# Nanobody design against a Staphylococcus DUF1798 protein

The target is a DUF1798 domain-containing protein from Staphylococcus.

Target sequence: MTERPFQQLLADISEVESRYIAAREGQQYDFNNDIVPFVGQIDAHLTQTEQATQQFIAQRERIETLLKTLSVSCHDARTSKKQFYDQLKTIKHDIMTIMQ

Starting nanobody, numbered sequentially rather than by an antibody scheme: EVQLVESGGGLVQPGGSLRLSCAASGRTSWILAMAWFRQAPGQEREFVAGINLRDGKTLYADSVRGRFTNSRDNSKNTLYLQMNSLRAEDTAVYYCAAGFPLFSADLPDASKYQYWGQGTLVTVSS

Predicted complex (target, then binder):
């Protein structure tokens, strides 16, 4: 059961990447209709991880910080590709560390 | 959900000073930036000052640069606007805003802010 909320975050990361690829290909996102609801979904999933464990505080804080940023920045083609993928890699590593 | 409550407005003579406060409550850890906007009667809402909460960098409208200073307390739940050398043209309702501008160039864009306070009136009169 502890792993399920973190498995959900892995799915969220896939969606973050998908939105970024689309943004760089010209997809326009509406702030109120597309971005805000997505941020709300990520927030709910992060809250579930807080309820699942009291361990891995440093990894969980980094995941939260980076994912909150990426959930918005993935919708903007001006987001640096290198920075985006470096941060995504960091979150994936932290999630896998927790789920081991 | 985030709630913003401004305070500190009032009547002041030209050349005087005021400090505005914006207290944020709720799920504030999601907020990437905070800013002050102002609106005088019959005018469009105007950016005054903004701060990127991730790196602490600030941006000021040209009309207030050197006179106004954004700052926040150690808890990061309260944004302050120190207003010095006030002029009659600074008279307006001042609004605190919080939201998701990603880049410093986006700080002046009111459409990037989801949460707004009720406003506090600043009157500068001779």
């Amino acid at each position: 059961m502890t792993e399920r909320p973190f498995q959900q975050l892995l799915a969220d990361i896939s969606e973050v990447e998908s939105r970024y690829i689309a943004a760089r290909e010209g997809q326009q996102y509406d702030f109120n209709n597309d971005i805000v609801p997505f941020v709300g979904q990520i927030d709910a999933h992060l809250t579930q991880t807080e309820q699942a464990t009291q361990q891995f505080i440093a990894q969980r804080e980094r995941i939260e910080t980076l994912l909150k940023t990426l959930s918005v920045s993935c919708h903007d083609a001006r987001t640096s590709k290198k920075q985006f993928y470096d941060q995504l890699k960091t979150i994936k590593h932290d999630i896998m560390t927790i789920m081991q | 959900e985030v709630q913003l409550v401004e305070s500190g407005g009032g009547l002041v003579q030209p050349g005087g000073s005021l400090r505005l406060s914006c207290a944020a409550s709720g799920r504030t850890s999601w907020i990437l930036a905070m800013a002050w906007f102002r609106q005088a009667p019959g005018q469009e809402r105007e950016f005054v000052a903004g701060i990127n909460l991730r790196d602490g960098k600030t941006l000021y409208a040209d009309s207030v640069r050197g006179r106004f200073t954004n700052s926040r307390d150690n808890s990061k739940n309260t944004l302050y606007l120190q207003m010095n050398s006030l002029r009659a043209e600074d008279t307006a309702v001042y609004y605190c805003a919080a939201g998701f501008p990603l880049f410093s160039a986006d700080l002046p864009d009111a459409s990037k802010y989801q949460y707004w306070g009720q406003g506090t009136l600043v009157t500068v009169s001779s």

All structures here are computer models, and all binding effects are predicted from them rather than measured.

## The CDR loops and the target helices

Trial 1 makes W30I in CDR1 with F103Y and Q114V in CDR3, and the likely result is a gain in affinity. Trp30 lies against target Val39, Ile42, Asp43, Leu46 and Lys68 and hydrogen-bonds to Asp43, whereas the smaller Ile30 meets only Asp43. Tyr103 keeps the contact with target Arg78, and Val114 keeps target Phe31 but loses Val36. Elsewhere, binder Phe100 reaches target Val39 and binder Lys112 reaches target Phe31, so the loops may settle better overall. No single mutation can be credited, and all three carry forward as the parent, the design on which later trials build.

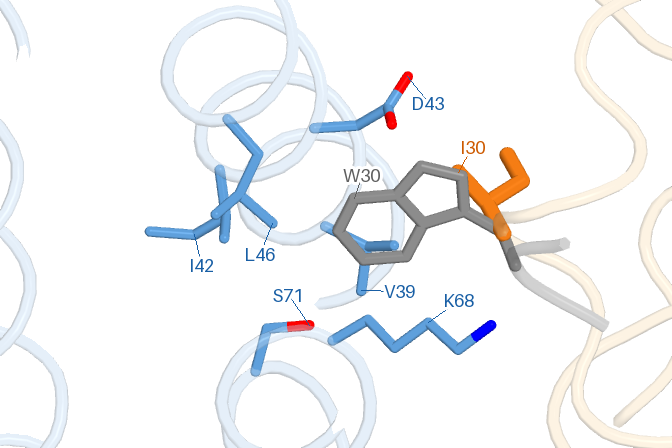
W30I beside target Val39, Ile42, Asp43, Leu46 and Lys68, with the old side chain gray, the new one orange and target residues blue. Here and below, any dashes link polar atoms that lie close in one sampled model; some don't hold up in repeat predictions, and the text doesn't count them.

Trial 2 combines R27S with the reversion Y103F, which pushes predicted binding sharply downward. In the parent, CDR1 Arg27 forms a salt bridge with target Asp43 and a hydrogen bond to Thr47. The variant has no reliable binding geometry. Since Phe103 already met target Arg78 in the starting design, the short, uncharged serine is the likelier cause. The parent stays.

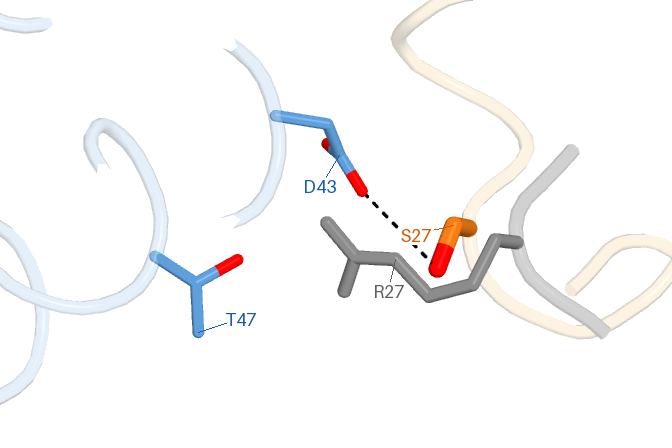
R27S with target Asp43 and Thr47.

In trial 3, introducing R27K and F100Y loosens predicted binding. Lys27 retains the salt bridge to target Asp43 but lacks the hydrogen bond to Thr47. Tyr100 touches target Phe31, Val39 and Val72 just as phenylalanine does, though its hydroxyl may suit that nonpolar patch poorly. Neither is kept.

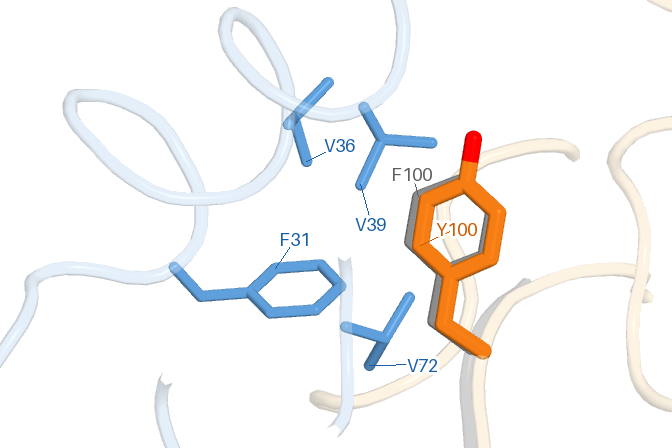
F100Y among target Phe31, Val36, Val39 and Val72.

Trial 4, pairing R27K with S111G, is expected to bind less tightly than the parent. Lys27 again pairs with target Asp43 and misses Thr47, while CDR3 position 111 only grazes target Phe31 as either residue. The shared loss in both lysine variants suggests that charge is not enough: arginine's broad guanidinium group can serve both partners. The parent is unchanged.

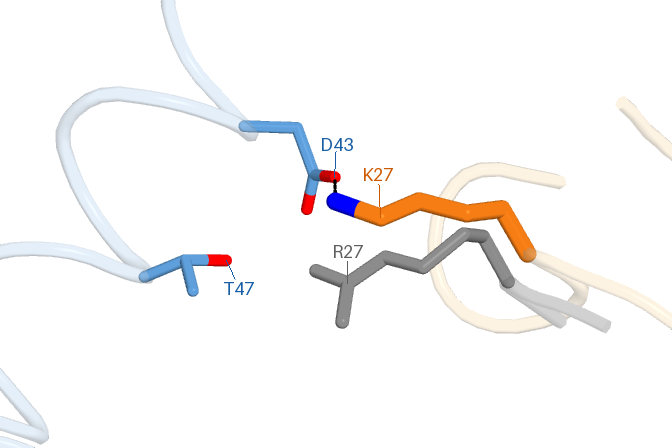
R27K with target Asp43 and Thr47.

## CDR2, CDR3 and the surface from Thr69 to Arg78

Trial 5 makes Y103N and Y113F, and the prediction is a large loss in affinity. Tyr103 rests against Arg78 in a target loop, where an aromatic ring is a good partner for arginine, and asparagine offers no such face. Binder Tyr113 has no consistent target contact, though its hydroxyl could support CDR3. The variant cannot be placed with confidence and is dropped.

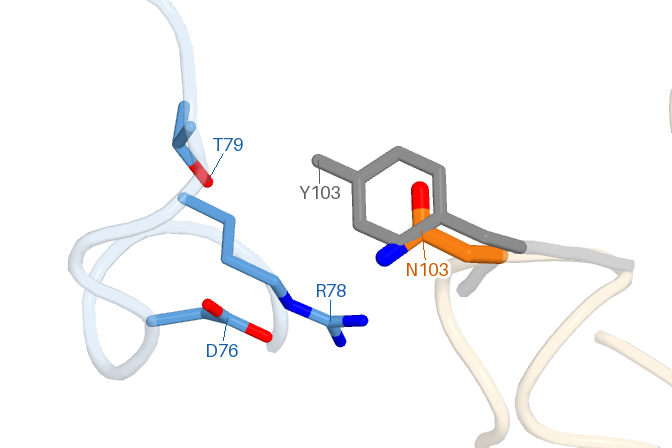
Y103N, overlaid on the parent's pose, near target Asp76, Arg78 and Thr79.

In trial 6, L102I, K112L and Y113F together send modelled binding steeply down. The parent's Leu102 covers target Val72, Ser73 and Asp76, and its Lys112 lies against target Phe31. Isoleucine branches closer to the backbone and may fit less well, while Leu112 removes a charge. With no dependable model of the complex, the cause stays open and the variant is set aside.

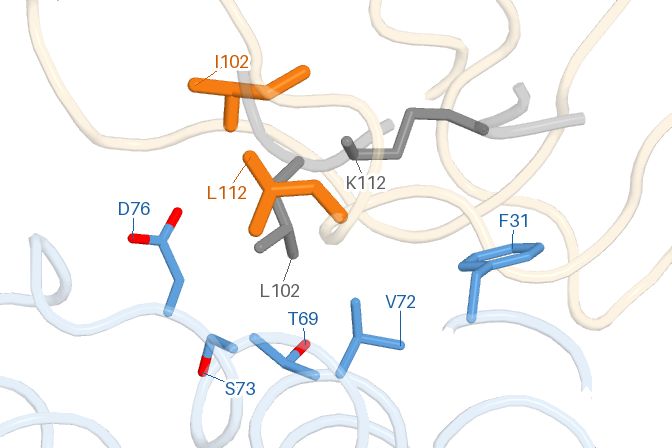
L102I and K112L with target Phe31, Thr69, Val72, Ser73 and Asp76.

Built into the parent for trial 7, R54F and Y103I greatly weaken predicted binding. CDR2 Arg54 leans on target Thr69, and phenylalanine puts a rigid, nonpolar ring by that polar residue. Ile103 takes away the aromatic partner of target Arg78. Either could explain why no convincing arrangement emerges, and both are discarded.

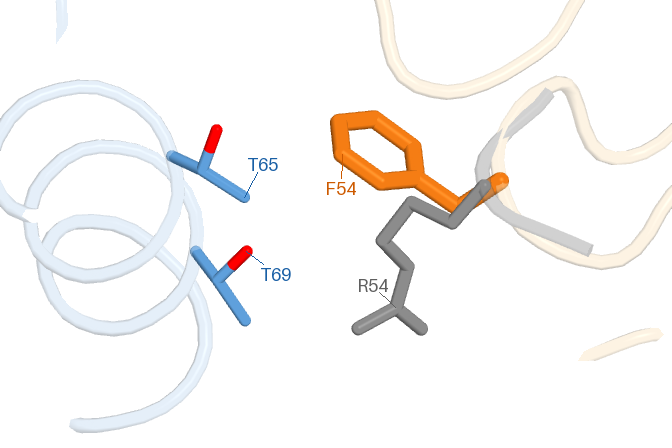
R54F near target Thr65 and Thr69.

The trial 8 variant, L102M with V114T, is expected to bind far less tightly than the parent. Methionine is more flexible than the leucine seated on target Val72, Ser73 and Asp76. Threonine resembles valine in shape but brings a hydroxyl to the contact with target Phe31. Both look conservative, yet the binding mode becomes uncertain, so the parent stands.

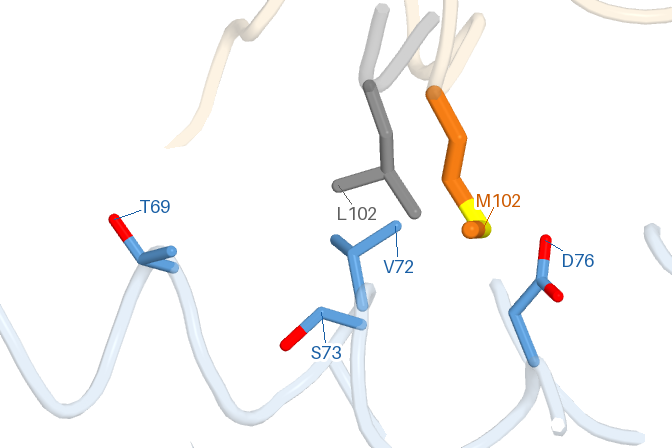
L102M with target Thr69, Val72, Ser73 and Asp76.

## The Lys68 region and the Arg78 loop

For trial 9, S29A with D106P, the likely outcome is a large drop in affinity. CDR1 Ser29 hydrogen-bonds to target Lys68 through its backbone, which alanine could in principle also do. Proline at 106 removes a salt bridge to target Arg78 and constrains CDR3, making it the more obvious suspect. The models give no trustworthy complex to check this against, and neither mutation advances.

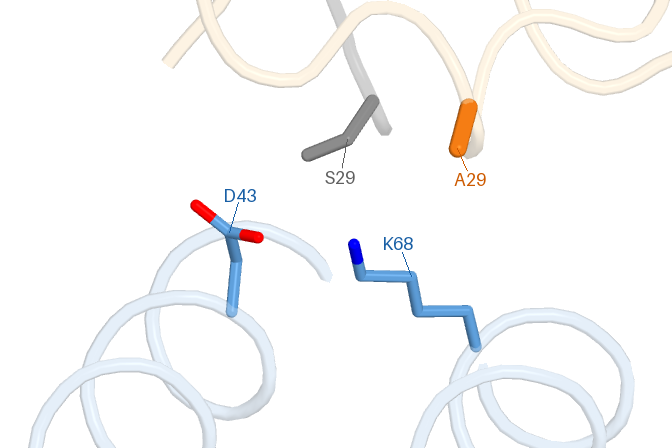
S29A near target Asp43 and Lys68.

Trial 10 joins Y103I to S111Q and drives predicted binding far lower. The ring against target Arg78 is lost, and a longer side chain replaces a serine that only brushes target Phe31. As in trials 5 and 7, a variant without an aromatic residue at 103 finds no clear placement, although each carries a second mutation. The parent remains.

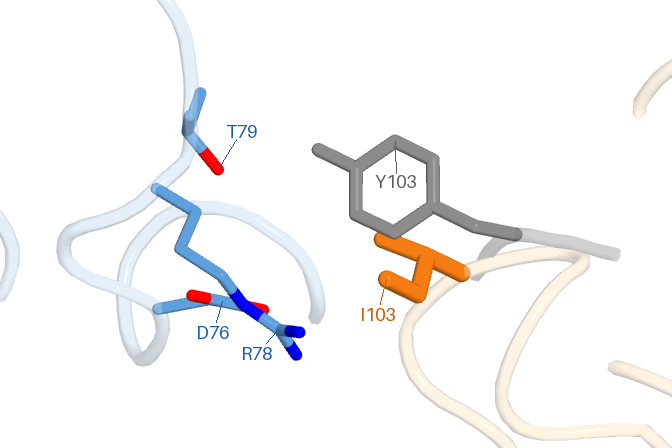
Y103I with target Asp76, Arg78 and Thr79.

In trial 11, adding S29G, R54G and K112N loosens predicted binding severely. The parent uses these positions to meet target Lys68, Thr69 and Phe31, respectively. The glycines may make CDR1 and CDR2 too mobile, and asparagine lacks lysine's long aliphatic stem. No reliable complex is found, and the variant is dropped.

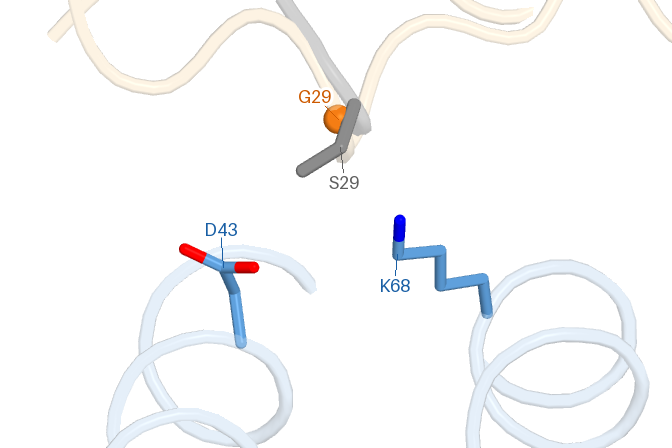
S29G near target Asp43 and Lys68.

Trial 12, carrying I30L and K112Q, probably binds much less tightly than the parent. Ile30 touches target Asp43 and Lys112 touches target Phe31. Leucine shifts a branch point and glutamine removes a charge, but the parent's contacts do not explain so large an effect, and the variant's position on the target is unresolved. Neither mutation is retained.

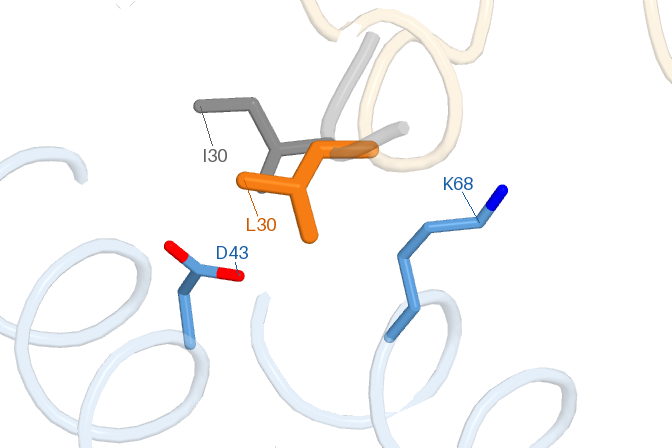
I30L with target Asp43 and Lys68.

## The surroundings of Asp43 and Val72

Trial 13 makes R27H, I30K and L102E, with a large predicted loss in affinity. Histidine is shorter than arginine and mostly neutral, a poor substitute for pairing with target Asp43 and Thr47. Lys30 adds charge near target Lys68 as well as Asp43. Glu102 would put an acid against target Val72 and Asp76, where repulsion is plausible. The variant has no credible docked structure and is not kept.

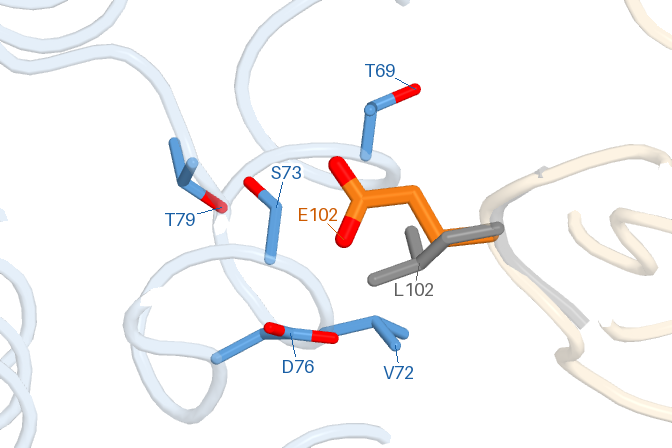
L102E, overlaid on the parent's pose, near target Val72, Ser73 and Asp76.

In trial 14, S29D and F100L push computed binding far downward. Aspartate replaces the serine whose backbone binds target Lys68, bringing negative charge near target Asp43. Leucine offers a smaller but still nonpolar surface where Phe100 meets target Phe31, Val39 and Val72. Without a dependable pose, this trial cannot separate the two effects. The parent stays.

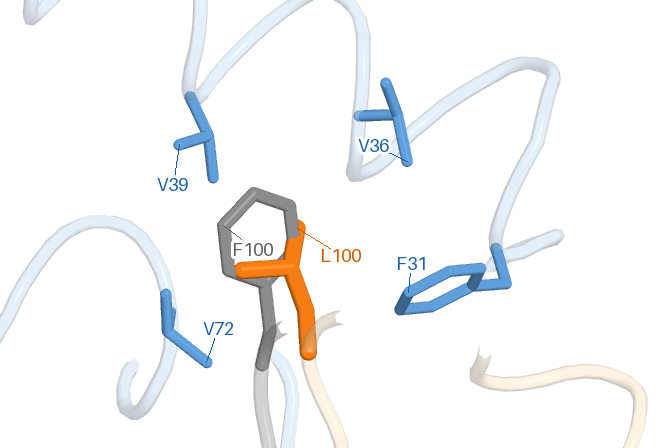
F100L among target Phe31, Val36, Val39 and Val72.

Placed in the parent for trial 15, S29D and L102G weaken predicted binding greatly. Asp29 again sits at a position near target Asp43, and Gly102 removes the whole side chain that covers target Val72, Ser73 and Asp76. Repulsion and lost packing could both contribute to the lack of a well-defined complex. The variant is set aside.

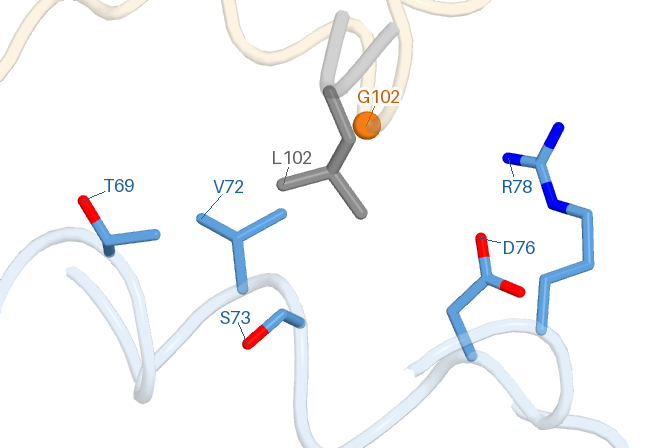
L102G, overlaid on the parent's pose, near target Val72, Ser73 and Asp76.

The trial 16 variant, S29P with F100L, is expected to bind far more tightly than the parent. Pro29 gives up the backbone hydrogen bond to target Lys68 and only skims Asp43. Its neighbor Ile30, however, now reaches target Val39 and Ile42 and forms a backbone hydrogen bond to Asp43. Leu100 keeps the contacts with target Phe31, Val39 and Val72.

Trial 14 differs only at position 29, so proline is strongly favored over aspartate there, perhaps because it holds CDR1 in a shape that seats Ile30. Whether Leu100 itself improves on phenylalanine is untested. Both mutations enter the new parent.

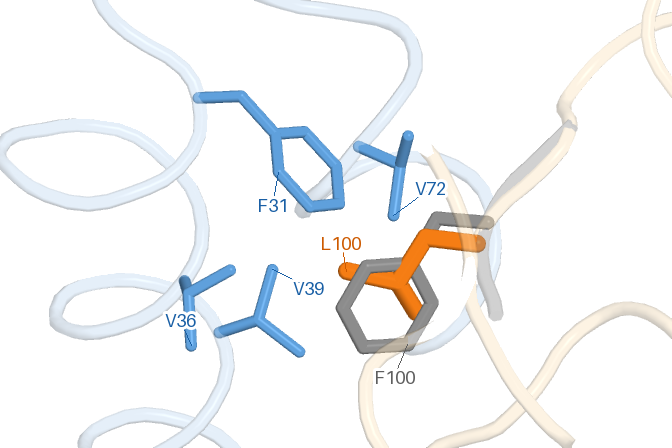
F100L with target Phe31, Val36, Val39 and Val72.

## CDR1 and the target helices

Trial 17 makes P29D and L32F, and the likely result is a steep fall in affinity. Aspartate trades proline's rigidity for an acid near target Asp43, while phenylalanine may crowd the spot where CDR1 Leu32 meets target Val72. Like the earlier Asp29 variants, this one cannot be positioned reliably, and it is dropped.

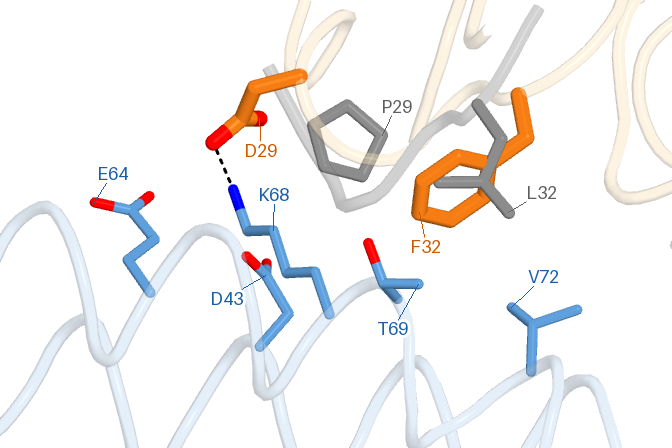
L32F and P29D with target Asp43, Lys68, Thr69 and Val72.

In trial 18, R27Q, P29H and K112W move predicted binding sharply down. The nanobody adopts a different pose. Gln27 has no lasting contact in place of arginine's bonds to target Asp43 and Thr47, Trp112 does not keep target Phe31, and position 29 moves from target Asp43 to Arg78. This suggests that the original anchoring is lost, and the parent is retained.

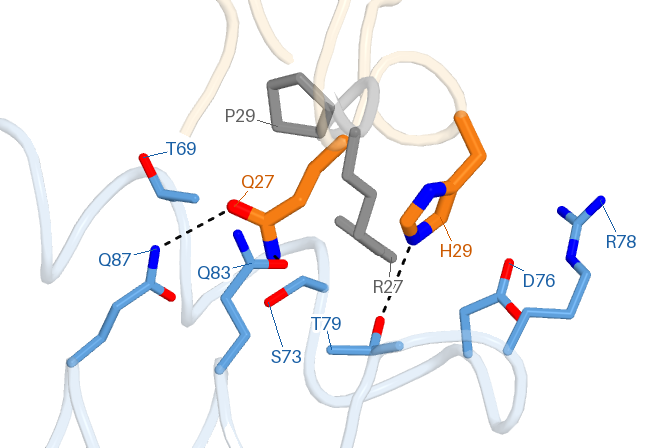
R27Q and P29H, with the parent overlaid on the new pose, near target Asp76, Arg78 and Thr79.

Introduced in trial 19, the reversion I30W together with A110P loosens predicted binding by a wide margin. Trp30 keeps target Val39, Asp43 and Lys68 and hydrogen-bonds to the Lys68 backbone, but loses Ile42 and isoleucine's backbone hydrogen bond to Asp43. The bulky ring may seat less well here. Position 110 makes no regular target contact as either residue, though proline could distort CDR3. Neither is kept.

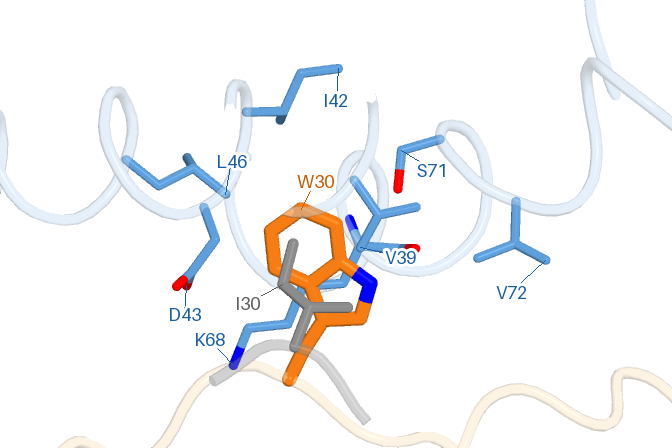
I30W among target Val39, Ile42, Asp43, Lys68 and Val72.

## The complete interface

The best design comes from trial 16 and carries S29P, W30I, F100L, F103Y and Q114V. Its interface is modelled with confidence, and it is predicted to bind far better than the start.

Final sequence: EVQLVESGGGLVQPGGSLRLSCAASGRTPIILAMAWFRQAPGQEREFVAGINLRDGKTLYADSVRGRFTNSRDNSKNTLYLQMNSLRAEDTAVYYCAAGLPLYSADLPDASKYVYWGQGTLVTVSS

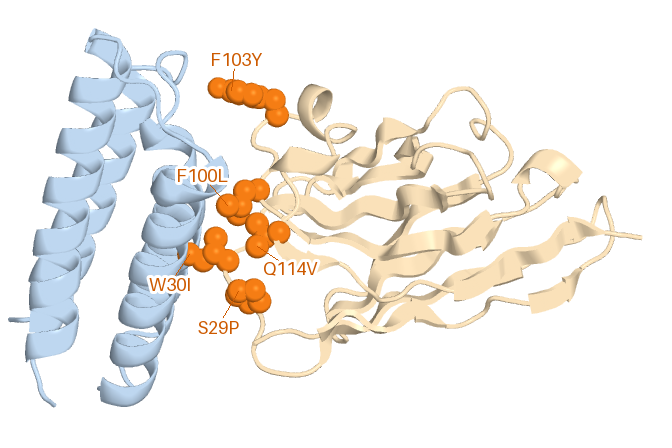
The final complex, with the target pale blue, the binder pale orange and side chains that differ from the start as orange spheres.

The predictions favor a binder that covers the target's nonpolar helical patch and is anchored at Asp43. Because every trial changes several residues, preferences at single positions are inferences.

In CDR1, they favor Arg27 for target Asp43 and Thr47, a rigid Pro29, and a compact, nonpolar Ile30 that meets target Val39 and Ile42 while its backbone bonds to Asp43. Target Val72 is covered by the aliphatic binder residues Leu32, Leu100 and Leu102. Target Phe31 meets binder Leu100, Val114 and the long side chain of Lys112. Toward the edge, the models favor an aromatic residue at binder position 103 against target Arg78, and retain binder Arg54 against target Thr69.

The predictions argue against aspartate at binder position 29, shorter or neutral replacements for Arg27, and loss of the ring at 103. Even conservative swaps at 30, 102 and 112 occur only in variants predicted to bind much more weakly, so these positions call for the same side-chain shapes rather than merely similar chemistry.